Redesigning a minibinder for a Bacillus DUF1433 protein

The target was a DUF1433 domain-containing protein from Bacillus.

Target sequence: MRKRYLFLIIVIILIFFGGYKYREHKNEQKEQVIKDKAEKVAIQYFKEQENLDITVTKFKFTPSDLGSIFVSGHVTTEPTRRILAVVNYKDNYKVESTGLDEEKK

Starting binder sequence: MSKREKAEELKESIAEIVKANDGNLSKKMKKELLFIAMSFLRRLDDDDIEDEVFDEIVAILSQ

Computed backbone of the complex, before any changes:
């Protein structure tokens, strides 16, 4: 008798975990698309504007109402020469701000 | 001063800016403050402090 209730509870728990995992997976896919595009735009920006090859190492989203992602990294041949780009993924991936450390001290 | 203390002072400075504007900051100003914050925090060379304090600053700016 009580086995039917236990089975139902277990199924409900699995449905909740499955729904949670599915939603989490979809969010990760959306974020990965934004990261990939923001990375390409940042690489292109530093190549065209600074004639620098960069290696992207980190992304940090701002709140969704701000619509920007921070792209962090360094000049490929100068790992201590950090770069930072703020890319507006809600406005055609415009580069809003950039930071570039000074050449080697 | 420790890396944690430097990051906390940055956070407090940003909180004072928010207070001085009665929490009425434009989206542009919020992004500029976050850009300044990230530029400072990443120089501490501690990813955990950077991520933690950046998220706290986001929370302050979202109030």
């Amino acid at each position: 008798m009580r086995k039917r209730y236990l089975f139902l509870i277990i199924v409900i728990i699995l449905i909740f975990f499955g729904g949670y995992k599915y939603r989490e997976h979809k969010n990760e896919q959306k974020e990965q698309v934004i990261k990939d595009k923001a990375e390409k735009v940042a690489i292109q920006y530093f190549k065209e504007q600074e004639n620098l090859d960069i290696t992207v190492t980190k992304f940090k989203f701002t709140p969704s109402d701000l619509g920007s992602i921070f792209v962090s990294g360094h000049v490929t041949t100068e790992p201590t020469r950090r770069i930072l780009a703020v890319v507006n993924y809600k406005d055609n991936y415009k580069v809003e701000s950039t930071g570039l450390d000074e050449e080697k001290k | 001063m420790s890396k944690r203390e430097k990051a906390e002072e940055l956070k407090e400075s940003i909180a004072e800016i928010v207070k001085a504007n009665d929490g009425n900051l434009s989206k542009k100003m919020k992004k500029e403050l976050l850009f300044i914050a990230m530029s400072f925090l990443r120089r501490l060379d501690d990813d955990d402090i950077e991520d933690e304090v950046f998220d706290e600053i986001v929370a302050i700016l979202s109030q």

Every structure and binding outcome described here was predicted by computer rather than measured.

1. The first design made three replacements in the binder: K31->L, F35->E and D55->E. K31 had hydrogen-bonded to the target's L66 backbone and S68 and formed a salt bridge with its E96. F35 had rested on target F70, L84, V86, S97 and T98, and D55 had paired with target K60. Predicted binding after these changes was weaker, so the starting sequence remained the running best. L31 made only packing contacts, E35 reached just V86 and S97, and E55 let go of K60. Losing polar bonds and putting a charge on a largely hydrophobic patch may both have hurt.

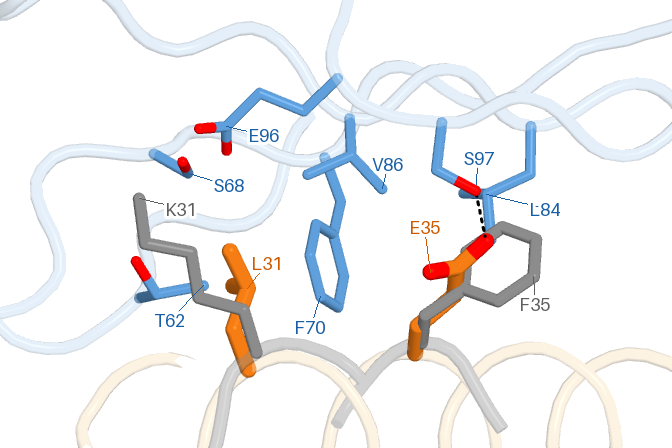
K31->L and F35->E near target S68, F70, V86, E96 and S97, with old side chains in gray, new ones in orange and target residues in blue. In every panel, a dashed line is a polar contact in that particular model; the discussion ignores those that don't recur across predictions.

2. F35->V shrank the residue on that patch, while D51->Y replaced an aspartate paired with target K58 and K60. In the prediction, the two appeared to impair binding severely. No reliable binding arrangement emerged, so the lost ring and lost charge were only suspects.

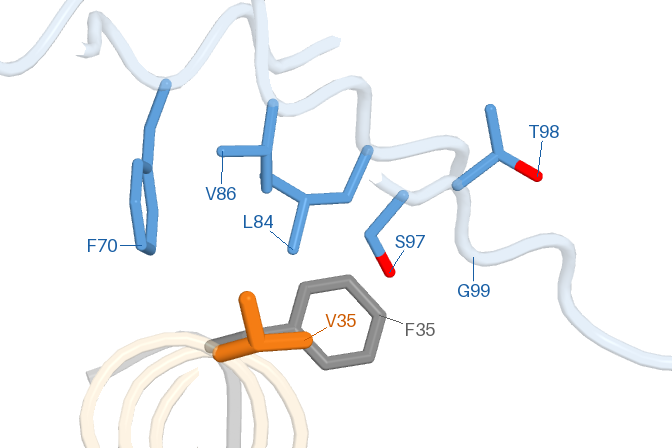
F35->V with target F70, L84, V86, S97 and T98.

3. F35->I on its own exchanged the ring spanning that patch for a branched hydrophobic side chain. In this binder, the replacement reduced predicted binding. I35 reached only target V86, suggesting that the patch needed the breadth of a ring as well as its oily character.

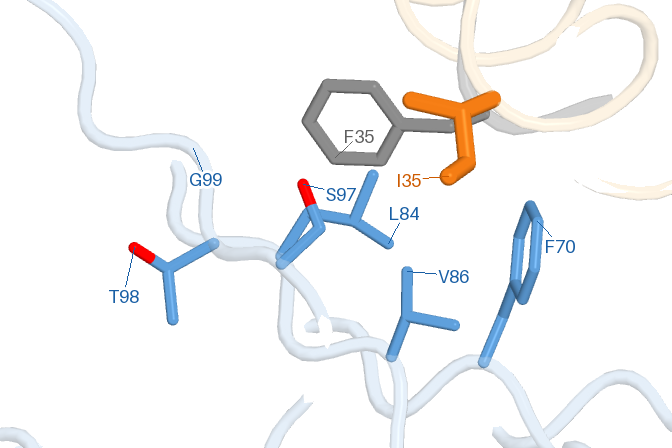
F35->I with target F70, L84, V86, S97 and T98.

4. R43->E reversed a charge that had paired with target D101 near target R82, and V58->F enlarged a residue lying against target P63. The sequence containing both was predicted to bind more loosely. E43 faced the like charge of D101, while F58 touched target T62 as well as P63. Repulsion was a plausible cause, though the added bulk could have contributed.

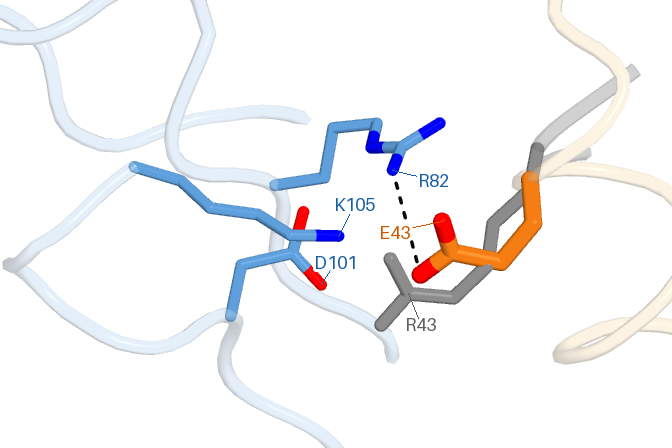
R43->E with target R82, D101 and K105.

5. K27->I changed a lysine resting on target L66, and R43->Y changed the partner of target D101. The modelled affinity trailed that of the running best. I27 still touched L66, and Y43 hydrogen-bonded to D101. That bond may have been a poor substitute for a salt bridge, but neither replacement was tested alone.

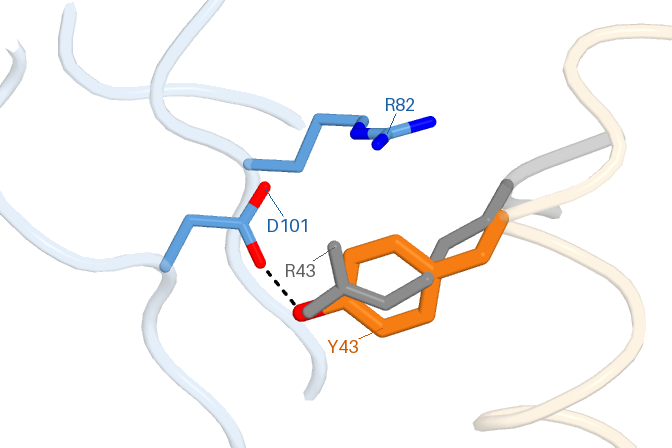
R43->Y with target R82 and D101.

6. F35->Y added a hydroxyl to the ring on the hydrophobic patch, and D55->E lengthened the partner of target K60. In this variant, the binder's computed hold on the target was weaker. Y35 gained a hydrogen bond to the target's T98 backbone but left F70, and E55 had no steady contact. Either change may have disturbed the fit.

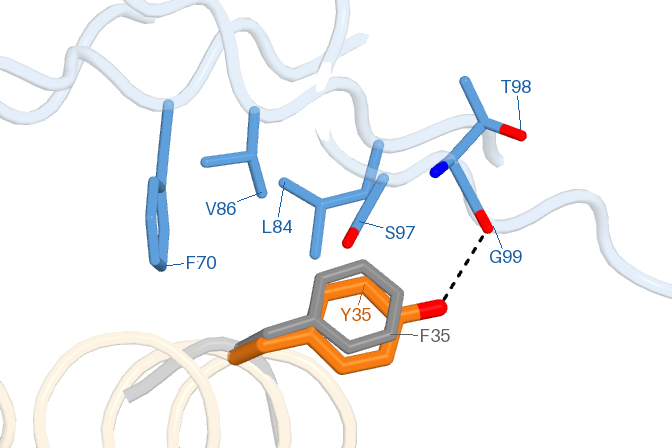
F35->Y with target F70, L84, V86, S97 and T98.

7. This design combined F35->R, on the same patch, with R42->L and S62->E. R42 had lain against target R82 and hydrogen-bonded to the target backbone at G73 and I83, while S62 had grazed target P63. Predicted binding afterward was much weaker. R35 touched only target V86, L42 touched only target S72, and E62 sat near target D65. Lost packing, lost hydrogen bonds and repulsion between acids could all have played a part.

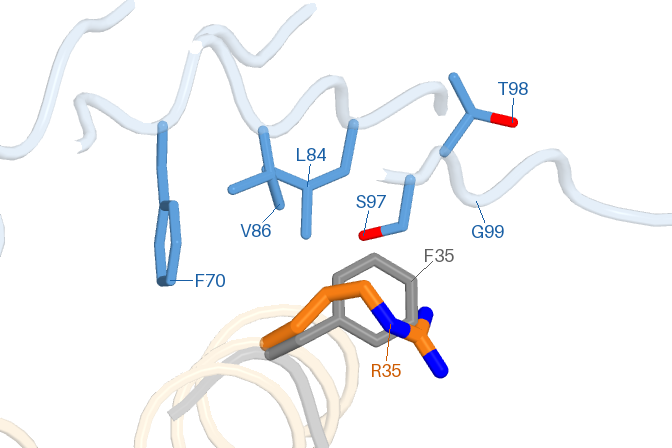
F35->R with target F70, L84, V86, S97 and T98.

8. D55->L alone replaced the aspartate paired with target K60. It appeared to impair binding greatly in the prediction, which could no longer place the binder with confidence. With no contacts to inspect, one possibility was that a hydrophobic side chain suited this spot beside a lysine poorly.

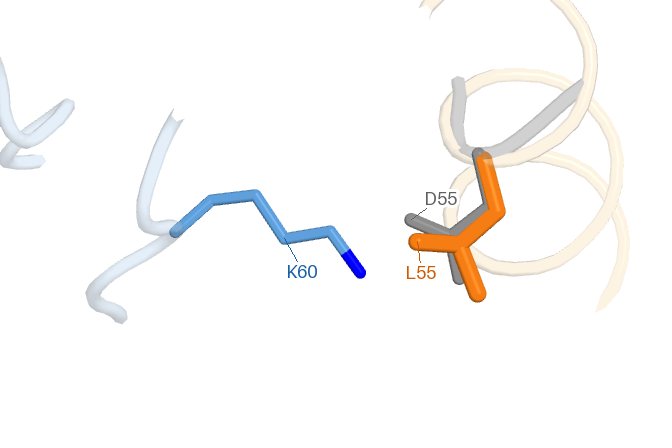
D55->L beside target K60, with the variant overlaid on the earlier design's pose.

9. V58->S put a small polar residue where valine had met target P63. In this binder, it boosted predicted binding, and the design became the running best. S58 still lay against P63, so the contacts did not explain the gain.

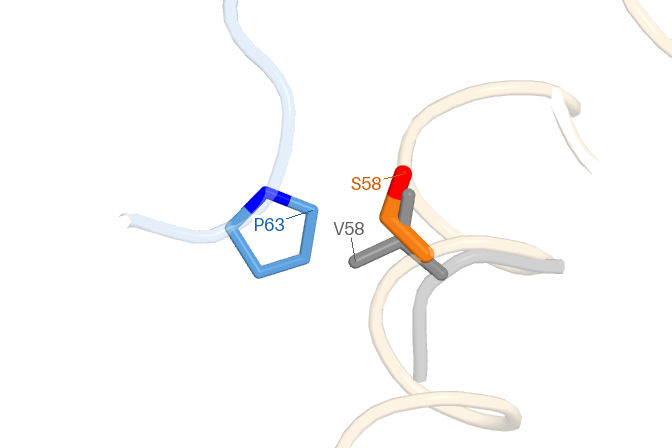
V58->S beside target P63.

10. With S58 carried forward, the next replacements were S13->V, R42->Q and S62->E. S13 had made no steady target contact, R42 had bonded to the target's G73 and I83 backbone, and S62 had brushed target P63 and D65. This sequence was predicted to bind far more loosely. Q42 hydrogen-bonded to target S72 instead, E62 pressed on P63 near the negative D65, and V13 stayed out of contact. As in design 7, the changes at 42 and 62 were both plausible causes.

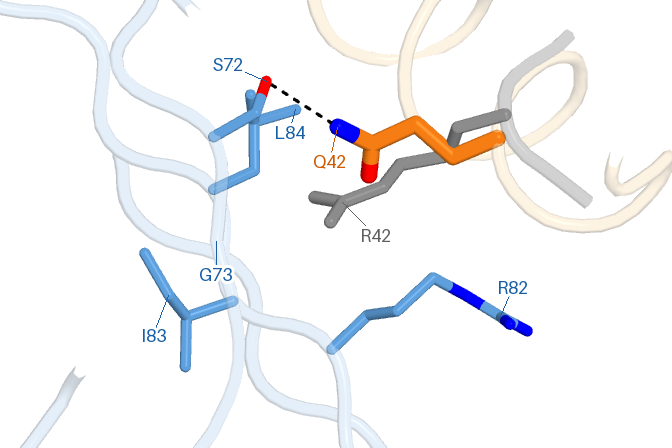
R42->Q with target S72, G73, R82, I83 and L84.

11. S39->Q, R42->M and R43->A came together. S39 had skimmed target L84, and both arginines, while making their polar bonds, had sat close to the positive target R82. The computed affinity exceeded that of the running best, and all three were kept. M42 nestled against target S72, R82 and L84, with a backbone hydrogen bond to R82, while Q39 and A43 made only glancing contact. Less repulsion and new packing may have outweighed the lost bonds, including a salt bridge from binder D45 to R82.

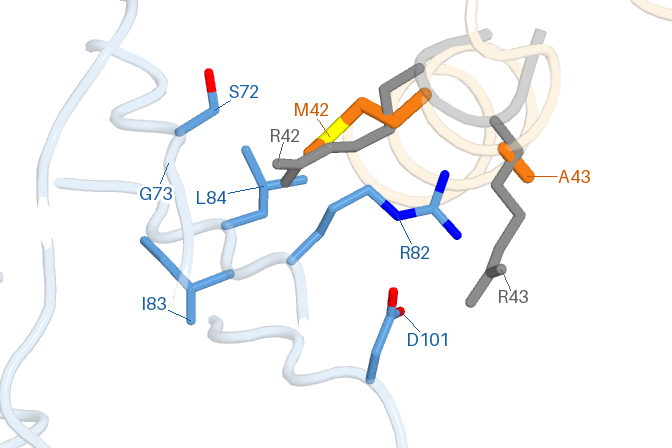
R42->M and R43->A with target S72, R82, L84 and D101.

12. The next design tried L34->Y, A43->T and E50->D. L34 had sat against target T62 and F70, A43 had grazed target R82, and E50 had paired with target K58. In this variant, the predicted hold was far weaker. No dependable complex emerged to show why, though tyrosine may have crowded the leucine's site, or aspartate may have fallen short of K58.

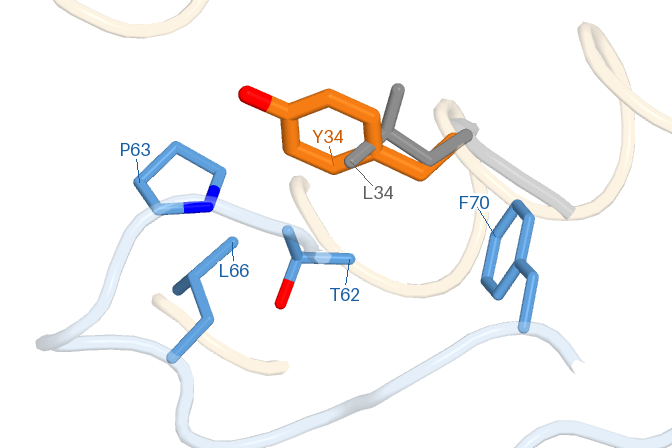
L34->Y with target T62, P63, L66 and F70.

13. K31->Y, F35->Y and D55->Y introduced tyrosines in place of the residues engaging the target's L66, S68 and E96, its hydrophobic patch and its K60, respectively. Modelled binding afterward was much weaker. Y31 hydrogen-bonded to target L66, S68 and N88, Y35 to the target's T98 backbone, and Y55 to its F61 backbone. These bonds apparently could not offset the added bulk or the lost pairing with E96.

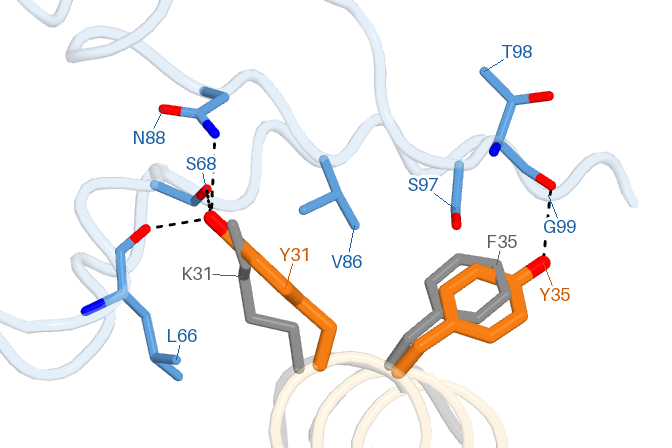
F35->Y and K31->Y with target L66, S68, N88, S97 and T98.

14. A43->S added a hydroxyl to a residue that only just reached target R82. It appeared to impair predicted binding. S43 made the same faint contact, and binder F35 lost touch with target F70, but nothing at the replaced site explained the drop.

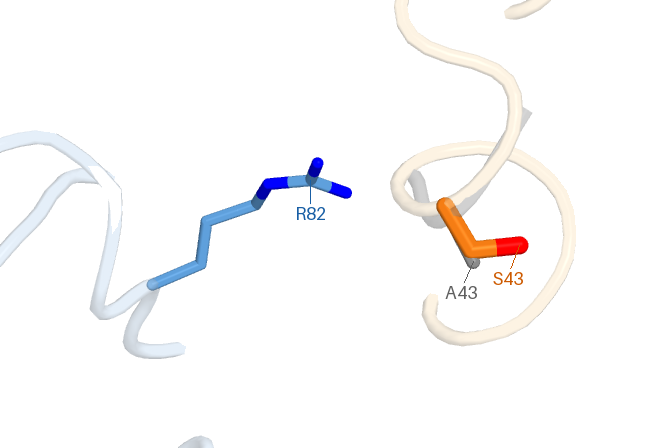
A43->S beside target R82.

15. A43->S, at the fringe of target R82, was then paired with S13->V, at a position without steady target contact. In this binder, the pair left predicted binding about the same, and neither was kept. Contacts at both positions were unchanged, although binder D45 regained its salt bridge to R82. The result cautioned against drawing a firm rule from design 14.

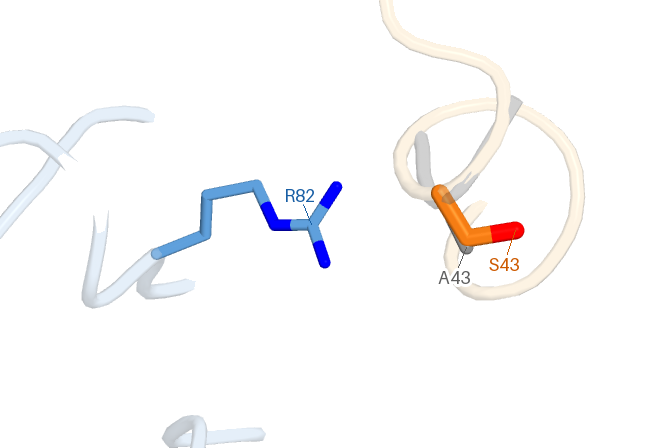
A43->S and the nearby target R82.

16. K31->H alone replaced the lysine that bonded to target L66, S68 and E96. The sequence containing it was predicted to bind far more loosely. H31 preserved the hydrogen bonds to L66 and S68 but lost E96, and binder F35 again left target F70. Histidine is shorter than lysine and mostly uncharged, which pointed to the salt bridge as the important loss.

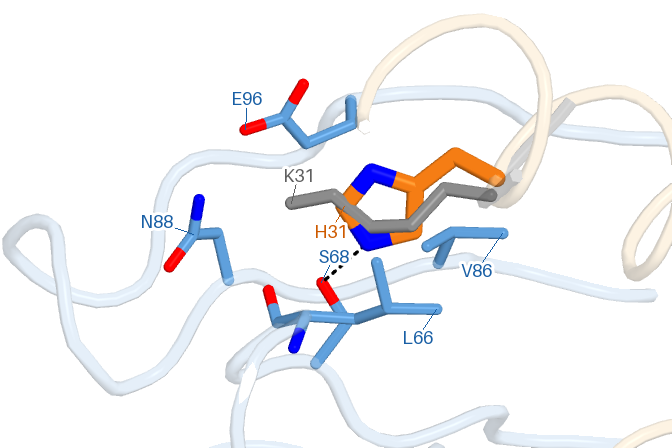
K31->H with target L66, S68, V86, N88 and E96.

17. F35->Y returned to the hydrophobic patch alongside D47->E and S58->T. D47 had lightly touched target K58, and binder S58 had rested on target P63. The expected affinity fell far behind that of the running best. Y35 again bonded to the target's T98 backbone and left F70, while E47 and T58 kept their old contacts. The ring's hydroxyl or the return of a branched residue at 58 may have hurt, but the contacts did not account for so large a drop.

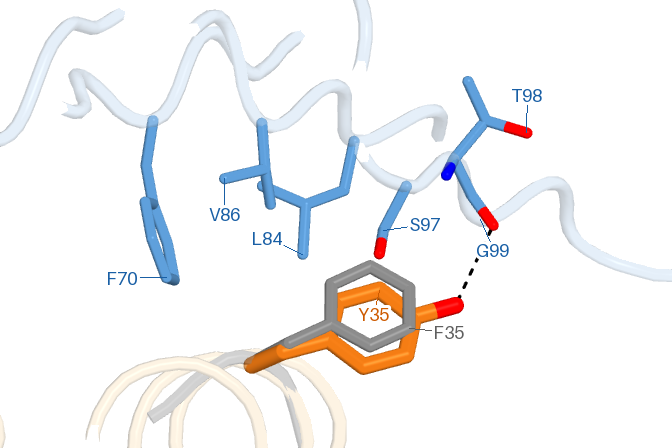
F35->Y among target F70, L84, V86, S97 and T98.

18. E16->K reversed a charge with no steady target contact, and D55->N neutralized the partner of target K60. In this variant, the binder's predicted hold was stronger, and both replacements were kept. Neither new residue touched the target steadily, but binder E50 gained a salt bridge to K60, and binder M38 settled against it too. Asparagine may have let E50 take over while keeping position 55 small and polar, unlike the leucine of design 8. A contribution from K16 could not be excluded.

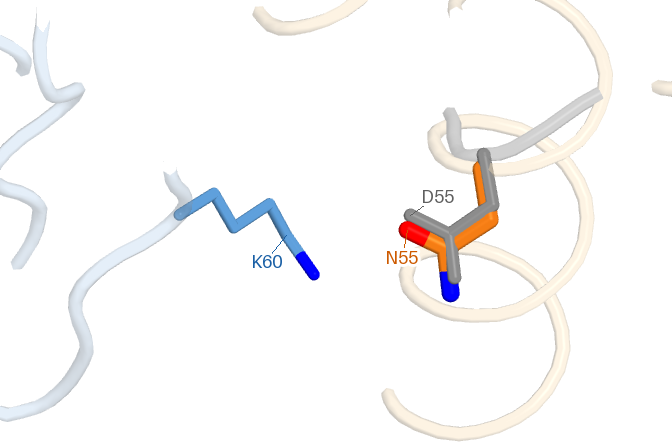
D55->N beside target K60.

Design 18 was the best overall, with far better predicted binding than the start and a confidently modelled interface. It carried E16->K, S39->Q, R42->M, R43->A, D55->N and V58->S.

Final binder sequence: MSKREKAEELKESIAKIVKANDGNLSKKMKKELLFIAMQFLMALDDDDIEDEVFNEISAILSQ

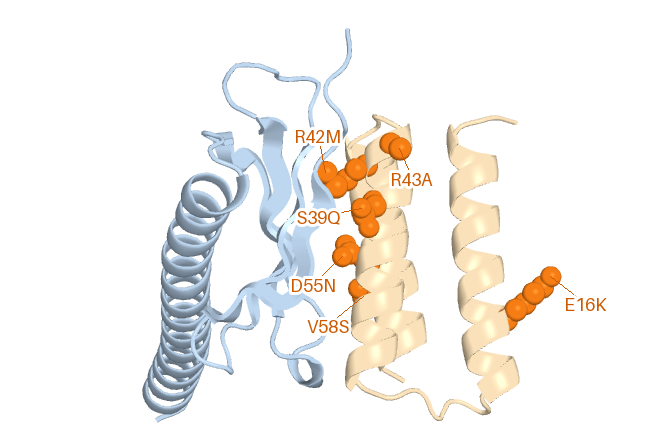
The whole final complex, with the target in pale blue, the binder in pale orange and side chains that differ from the start as orange spheres.

The predictions favored a binder with a hydrophobic center, in which L34, F35, M38 and F54 covered the target's strands around F70, L84 and V86. Phenylalanine was preferred at binder position 35: isoleucine alone fared worse, as did every combination containing another residue there, even tyrosine. Position 31 favored lysine, probably because it was long and positive enough to pair with target E96 while bonding to L66 and S68.

Around that center, the predictions favored attention to the target's charges. The binder's acidic D47, E50 and D51 engaged the target's K58 and K60 between them. Near target R82, the neutral set of Q39, M42 and A43 did better than the original with its two arginines. Small polar residues suited the binder's third helix, with S58 against target P63 and N55, introduced together with K16, giving up its salt bridge.

The clearest things to avoid were losing the ring at binder position 35, giving up the lysine at 31 and placing leucine at 55. Designs with several replacements also argued, less firmly, against bulky rings at 34 and 58, and against acids at 43 and 62, where they faced the target's D101 and D65.